# Reading side-chain swaps in a minibinder against an alkyl sulfatase domain protein

The starting design is a 72-residue minibinder whose three helices lie against a largely helical patch of a bacterial alkyl sulfatase C-terminal domain-containing protein. All structures and binding changes here are computed predictions, not laboratory measurements.

Target sequence: MTTSTTVRFLSDAYLTEFGQLAAQEQSPIPHVNVRLQFHATDTPEGPVDYHLLIEEGVVVEAGRGLLASPDLAITASYGDLVAFQAGGLHAATAFVTGQFAVTGDKAKLLELMVVLQSGQYHRLTAGLWARTTS

Starting design: ETKEERFKRTFKEILKLLGLKNEKELREMFRKHFRKVMKEKGENDEDKIRDYADKMFRIFMREYKKNKYAEN

A model of the two together, with the target as the first chain:
């Protein structure tokens, strides 16, 4: 990685870098495909919608805006998303406590949890977090 | 609360989130789901399908157990 610049959490630049790092660092997980919508609440700029496209276990796209046909939608506060990204909130805890309020296809939630709980995903988020401002 | 008690409590909450009663039903959910997605991609070997679904279930359980210790 040649960049040493910081990026603001959930900015277009942040999400673009997240997708680029995921393509470099994640190993495939066959048959894991999730169209994931996020609705972030209470961000410094108000509500922010963003999405992840996960194909064969790898985030292949991350960007702002709404997906036409998400498999799952997660509503979460900015603070909880920060905690998750920084490694202070585990995915299973977030789902159980309702900090990640999920709607959609519960079978796809199985696929999503395999990704979000993985060590490779945690290393990806921790690596980018080191140069992210919130 | 011991680590074992926390695991049992949080695991019951995961099952509740998924609309399931117990671990057996979770394993069956993995089997049904991955059978569906693998057959949609042309896989028809039922032994391969079952083995993959069981592998994904074991990975899910392993990573979930790690999370209970990481959170303390």
């Amino acid at each position: 990685m040649t960049t040493s610049t910081t990026v603001r959490f959930l900015s277009d630049a942040y999400l673009t870098e997240f997708g680029q790092l995921a393509a470099q660092e994640q190993s495939p997980i066959p048959h894991v495909n999730v169209r994931l919508q996020f609705h972030a609440t209470d961000t410094p700029e108000g509500p922010v919608d963003y999405h992840l496209l996960i194909e064969e276990g790898v985030v292949v796209e991350a960007g702002r805006g709404l997906l036409a046909s998400p498999d799952l939608a997660i509503t979460a506060s900015y603070g909880d998303l920060v905690a998750f990204q920084a490694g202070g909130l585990h995915a299973a805890t977030a789902f159980v406590t309702g900090q990640f309020a999920v709607t959609g296809d519960k079978a796809k939630l199985l696929e999503l949890m395999v990704v979000l709980q993985s060590g490779q995903y945690h290393r990806l988020t921790a690596g980018l977090w080191a140069r992210t401002t919130s | 609360e011991t680590k074992e008690e926390r695991f049992k409590r949080t695991f019951k909450e995961i099952l509740k989130l998924l609309g399931l009663k117990n671990e057996k039903e979770l394993r069956e959910m993995f089997r049904k789901h991955f059978r569906k997605v693998m057959k949609e991609k042309g896989e028809n070997d039922e032994d391969k399908i079952r083995d993959y679904a069981d592998k994904m279930f074991r990975i899910f359980m392993r990573e979930y157990k790690k999370n209970k210790y990481a959170e303390n």

On binder helix 1, I14, L17 and L18 cover a hydrophobic surface formed by target A92, F95, V96, L109, L110 and M113. Helix 2 sets M29 and F30 against target L110, H33 against target E111, and F34 and M38 against target H31. Helix 3 runs from target P30, past V114 and Q117, to H90.

Each step is compared with the working design, the best so far, which at first is the starting design. Swaps always name binder residues.

## K41->F

Would K41->F be considered an affinity-maturing change? No, it sharply erodes predicted affinity.

K41, on helix 2, forms a salt bridge with target E56. Phenylalanine instead leans on target H31, and distant contacts change too, including the loss of binder N67's hydrogen bond to target H90. The bulky ring may disturb how the binder sits, so the missing salt bridge need not be the cause.

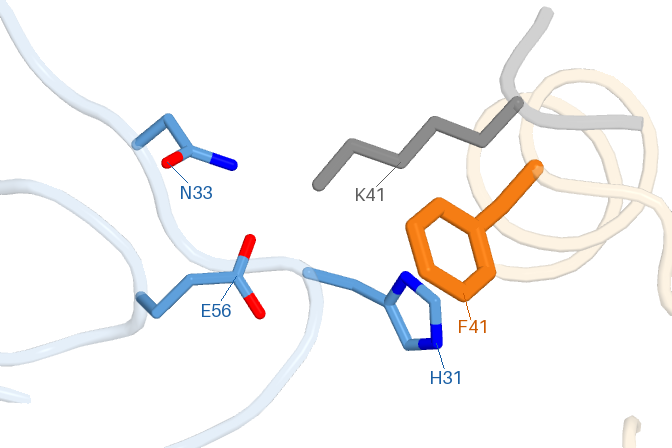
K41->F beside target H31, N33 and E56, with the old side chain gray, the new one orange and target residues blue. The close-ups each come from a single predicted structure, whose polar contacts are dashed; the description keeps to bonds found in a majority of the models.

## Y52->T

Does Y52->T push affinity up or down, in your opinion? Down, according to the prediction.

Y52, on helix 3, rests against target P30 and H31 and hydrogen-bonds to the P30 backbone. Threonine only grazes H31. It still has a hydroxyl, but probably lacks the reach to use it on this loop.

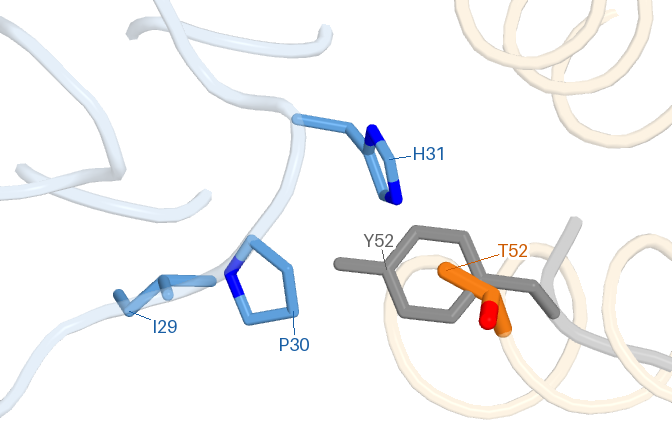
Y52->T with target I29, P30 and H31.

## L17->V

Which word fits binding after L17->V, stronger or weaker? Weaker, by a large predicted margin.

L17, on helix 1, touches target F95 and L109. Valine keeps F95 and makes a backbone hydrogen bond to target K106, but loses L109. Being shorter and less suited to a helix, it likely fills this hydrophobic spot poorly.

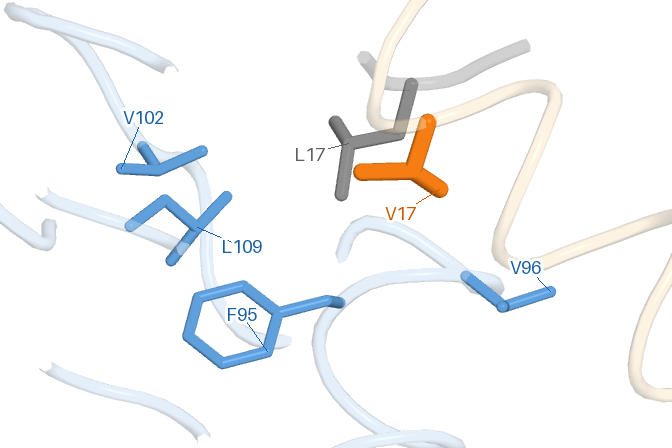
L17->V among target F95, V96, V102 and L109.

## M29->L, F30->I and M38->S

If M29->L, F30->I and M38->S were made together, would binding suffer? Yes, modelled binding suffers badly.

All lie on helix 2. M29 spans target K106, A107 and L110, whereas leucine reaches only L110. Binder I30 nearly loses target L110, S38 nearly loses target H31, and the binder shifts on the target. Thinner packing is a plausible cause, though no single swap can be blamed.

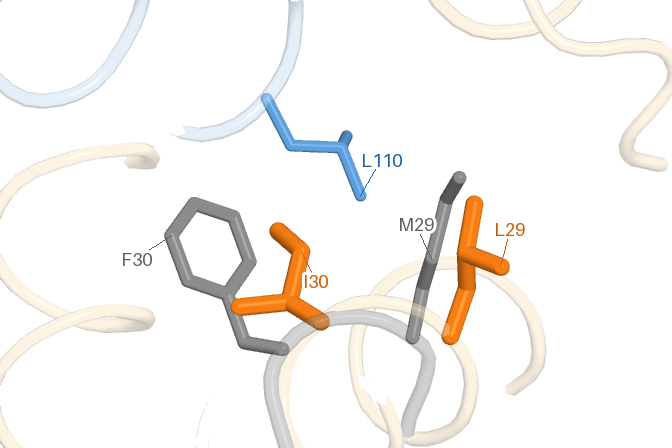
M29->L and F30->I near target L110, with the old binder laid onto the new pose.

## F30->H

Does F30->H mature affinity? No, predicted affinity stays flat, and F30 is retained.

Histidine lies against target L110 as phenylalanine does, while a few contacts elsewhere come and go. A flat ring, even a more polar one, seems able to cover this leucine.

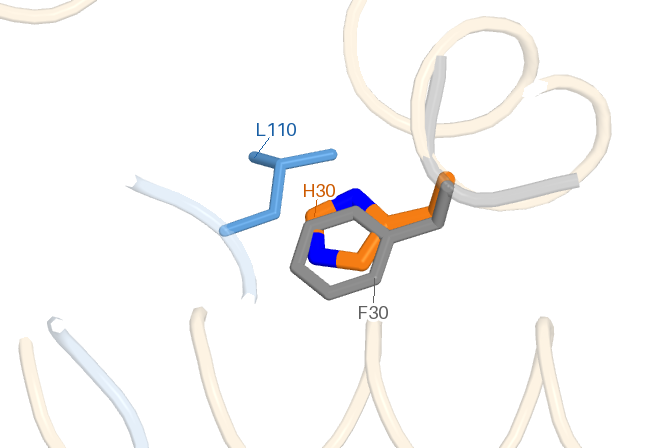
F30->H against target L110.

## H33->I

Which way would you expect H33->I to move affinity? Far down, in the prediction.

H33, on helix 2, contacts target A107 and E111 and hydrogen-bonds to that glutamate. An isoleucine side chain cannot make this bond, which may account for the drop. The variant cannot be placed reliably on the target, however, so its new contacts are unknown.

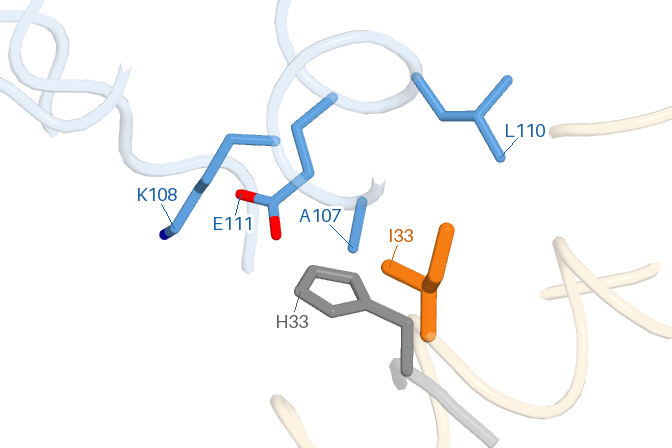
H33->I with target A107, K108, L110 and E111.

## M29->V, Y64->I and N67->Q

Is binding stronger or weaker with M29->V, Y64->I and N67->Q? It is predicted to be weaker.

Valine reduces M29's broad contact to a brush with target L110. On helix 3, I64 gives up the tyrosine's contact with target A92. Binder Q67 touches target H90 and A92, but hydrogen-bonds to target Q117 instead of H90, while binder E71 lets go of target H90 and T93. The smaller side chains at 29 and 64 may cost packing, but the effects cannot be separated.

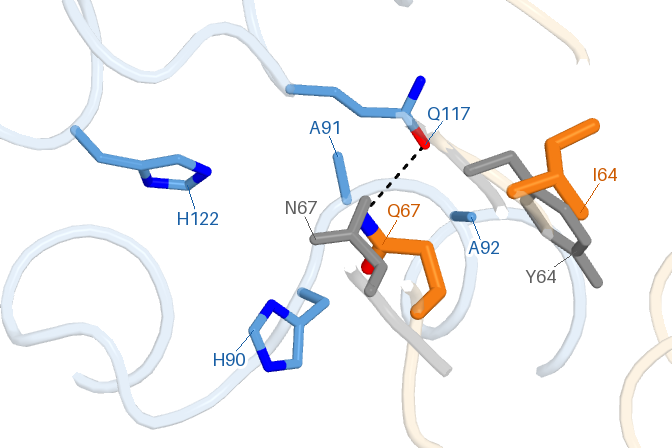
N67->Q and Y64->I with target H90, A91, A92, Q117 and H122.

## Y64->F

Would binding suffer if Y64->F were made? No, predicted binding actually improves, and F64 enters the working design.

Both rings sit on target A92, so the contacts do not explain the gain. One possibility is that the tyrosine hydroxyl is costly to bury near a nonpolar surface, and phenylalanine supplies the ring without that cost.

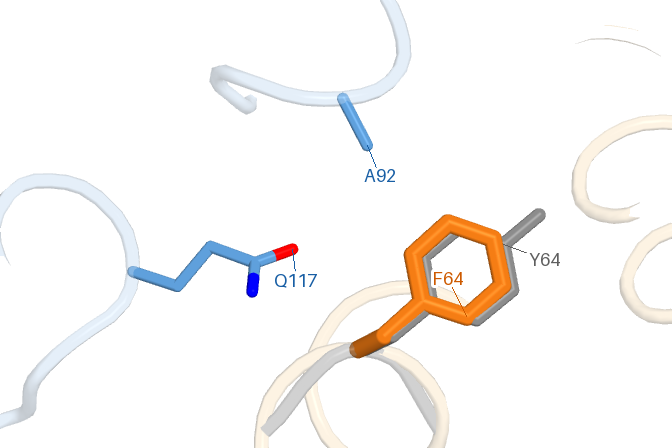
Y64->F beside target A92 and Q117.

## I14->F

Would I14->F count as affinity maturation? Yes, computed affinity rises, and F14 joins F64 in the working design.

I14, on helix 1, touches target A92, V96 and M113. Phenylalanine keeps V96 and M113 and trades A92 for L109. Helix 3 adjusts as well: F64 reaches target M113 and the F60 backbone hydrogen-bonds to target Q117, although M56 and F60 lose target V114. The larger ring probably fills the hydrophobic space between the target helices more completely.

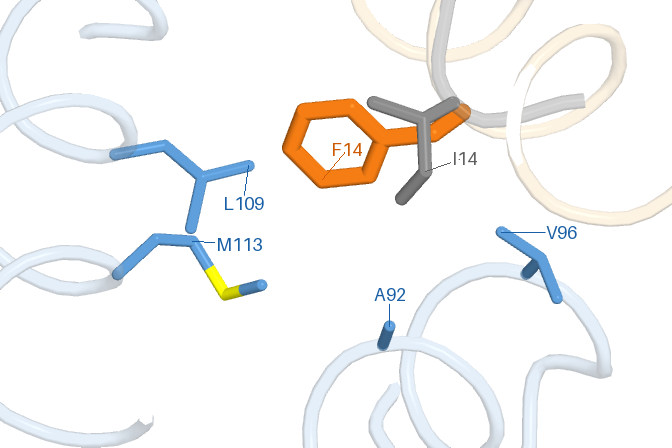
I14->F among target A92, V96, L109 and M113.

## R27->K, E63->D and Y69->M

Do you think R27->K, E63->D and Y69->M push affinity up or down? Up, as modelled, and all three are carried forward.

Binder positions 27 and 69 have no lasting contact with the target before or after, and D63 rests on target Q117 as E63 does. The gains appear nearby on helix 3, where N67 makes hydrogen bonds involving backbone atoms with target H90 and Q117, and K68 bonds to target T93. The end of this helix may settle more snugly, but the credit belongs to the set.

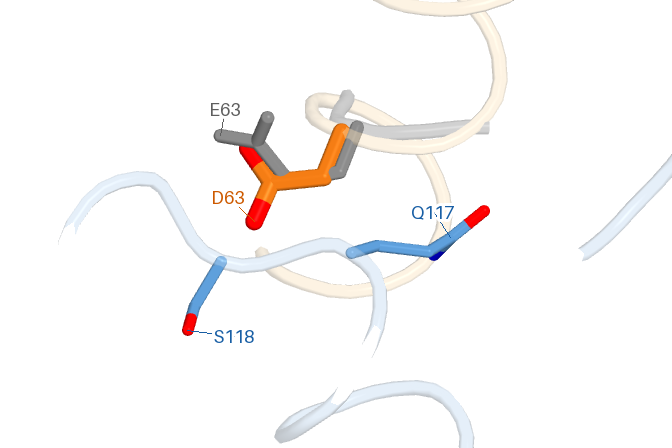
E63->D beside target Q117 and S118.

## K41->L

Stronger or weaker: which describes binding with K41->L? Neither; it is predicted to be about equal, and K41 stays.

Leucine drops the salt bridge to target E56 and only skims target H31. The bridge therefore looks dispensable in this working design. Phenylalanine's earlier penalty may reflect its bulk or the different design it is placed in.

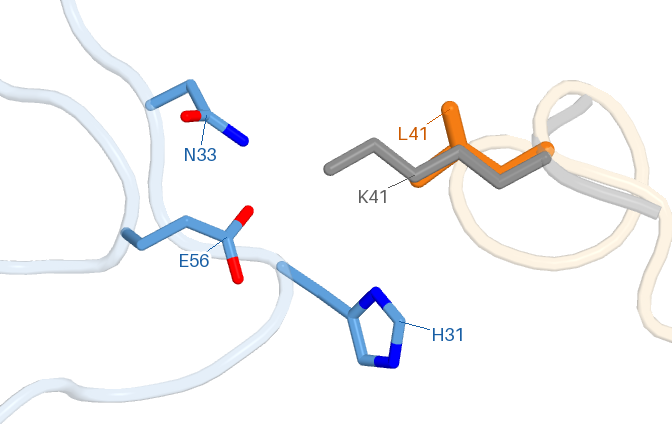
K41->L with target H31, N33 and E56.

## K41->N

If K41->N were made, would binding suffer? No, it is expected to hold steady, leaving the working design unchanged.

Asparagine replaces the bridge to target E56 with packing and a hydrogen bond at target H31. A short, neutral polar group apparently serves as well here as a long, charged one.

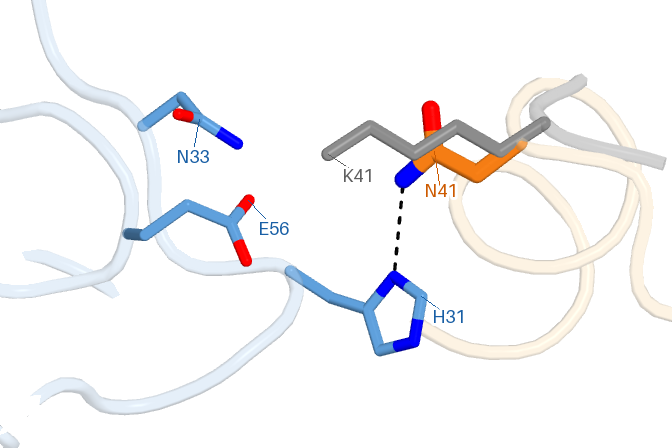
K41->N with target H31, N33 and E56.

## E13->K

Is E13->K an affinity-maturing swap? No, computed affinity stays level, and E13 remains.

Either side chain on helix 1 lies against target V96. The contact probably uses the hydrocarbon stretch that both possess, making the charge at the tip unimportant.

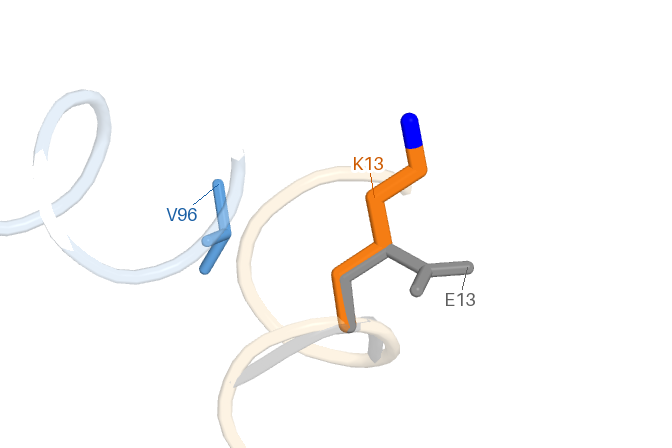
E13->K next to target V96.

## F30->Y, V37->H and F60->V

Where do F30->Y, V37->H and F60->V take affinity, up or down? Steeply down, by prediction.

Binder Y30 keeps target L110 and adds a hydrogen bond to its backbone. H37, like the valine it replaces, hardly meets target H31 or E111. Binder V60 keeps target M113 and picks up V114, but loses the backbone hydrogen bond to target Q117. On helix 1, F14 loses target L109 and L17 loses target F95. Removing the ring at 60 or burying a hydroxyl at 30 could unsettle the hydrophobic center, but no swap is isolated.

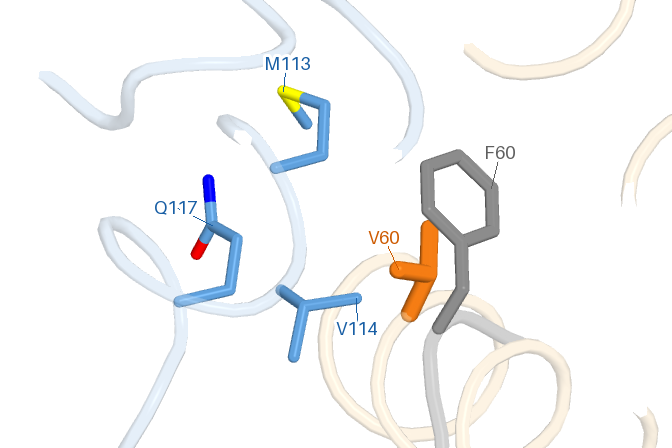
F60->V with target M113, V114 and Q117.

## I59->L

Would you call the I59->L variant's binding stronger or weaker? Neither; the predictions are about equal, so I59 stays.

Both isomers on helix 3 make only glancing contact with target V114. Moving a branch likely matters little this far toward the edge of the interface.

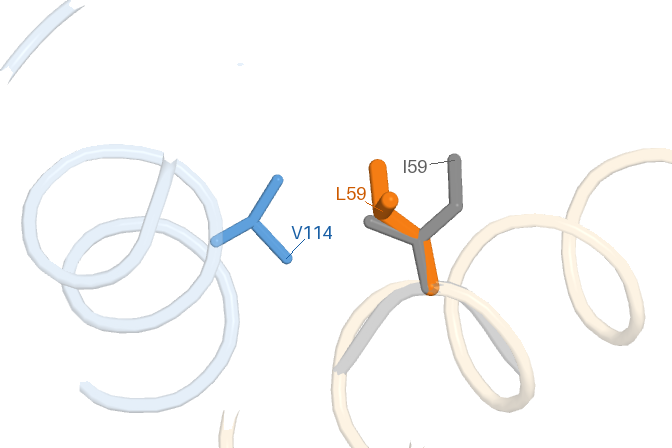
I59->L near target V114.

## V37->K

Would V37->K harm binding? No, modelled binding holds steady, and the swap is not kept.

Valine on helix 2 scarcely reaches target H31 and E111. Lysine contacts both, with a hydrogen bond to the H31 backbone and a salt bridge to E111. It also approaches the positive charge of target K108, and binder K41 loses its bridge to target E56. These gains and costs may cancel.

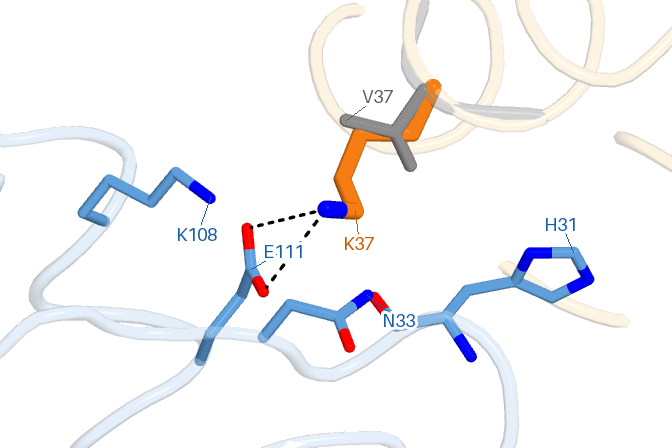
V37->K among target H31, N33, K108 and E111.

## T10->I, K27->R and K68->I

Do T10->I, K27->R and K68->I together mature affinity? No, predicted affinity is essentially unchanged, and none is carried forward.

T10, on helix 1, touches target A92 and V96, while isoleucine keeps only V96. Binder position 27 still has no steady target contact. Binder I68 exchanges the hydrogen bond to target T93 for packing on target A92, perhaps an even trade, though opposing effects could be hidden within the set.

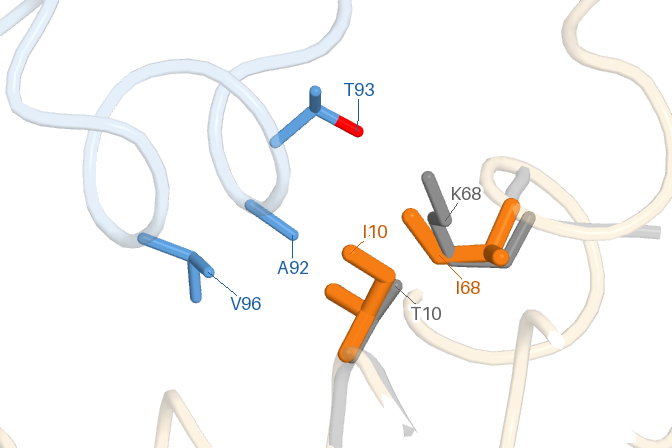
T10->I and K68->I with target A92, T93 and V96.

## The final design and what the target wants

The best design of the series: ETKEERFKRTFKEFLKLLGLKNEKELKEMFRKHFRKVMKEKGENDEDKIRDYADKMFRIFMRDFKKNKMAEN

It carries I14->F, R27->K, E63->D, Y64->F and Y69->M. Its predicted binding is far better than that of the start, and its interface is modelled with confidence.

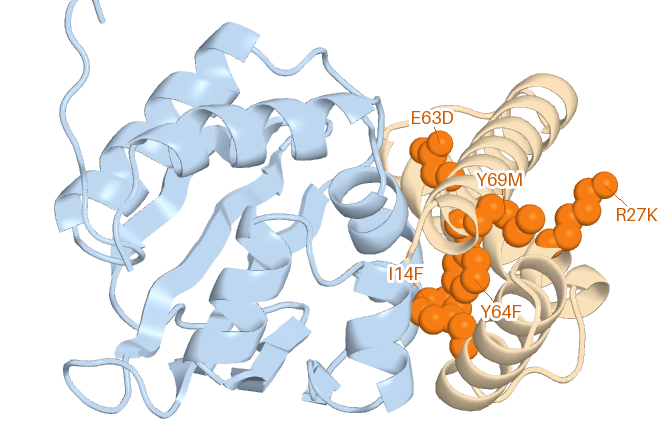
The final complex, with the target pale blue, the binder pale orange and side chains that differ from the start as orange spheres.

The predictions favor large nonpolar side chains over the target's helical patch. On the binder, that means phenylalanine at 14 for target V96, L109 and M113, leucine at 17 for target F95, and phenylalanine rather than tyrosine at 64 for target A92. Binder position 30 accepts phenylalanine or histidine against target L110. Binder M29, M38 and F60 look worth keeping, though that evidence comes only from grouped swaps.

Around this patch, the predictions favor polar groups that reach their partners: binder H33 for target E111, and binder Y52 for the target P30 backbone. Binder K27, D63 and M69 are favored as a set, accompanied by hydrogen bonds from N67 and K68 to the target.

Binder positions 13, 37 and 59 tolerate the single swaps tried, and 41 accepts lysine, leucine or asparagine, but extra contacts at these edges bring no predicted gain. The predictions argue against phenylalanine at 41, isoleucine at 33, and shorter, beta-branched side chains at 17 or 52.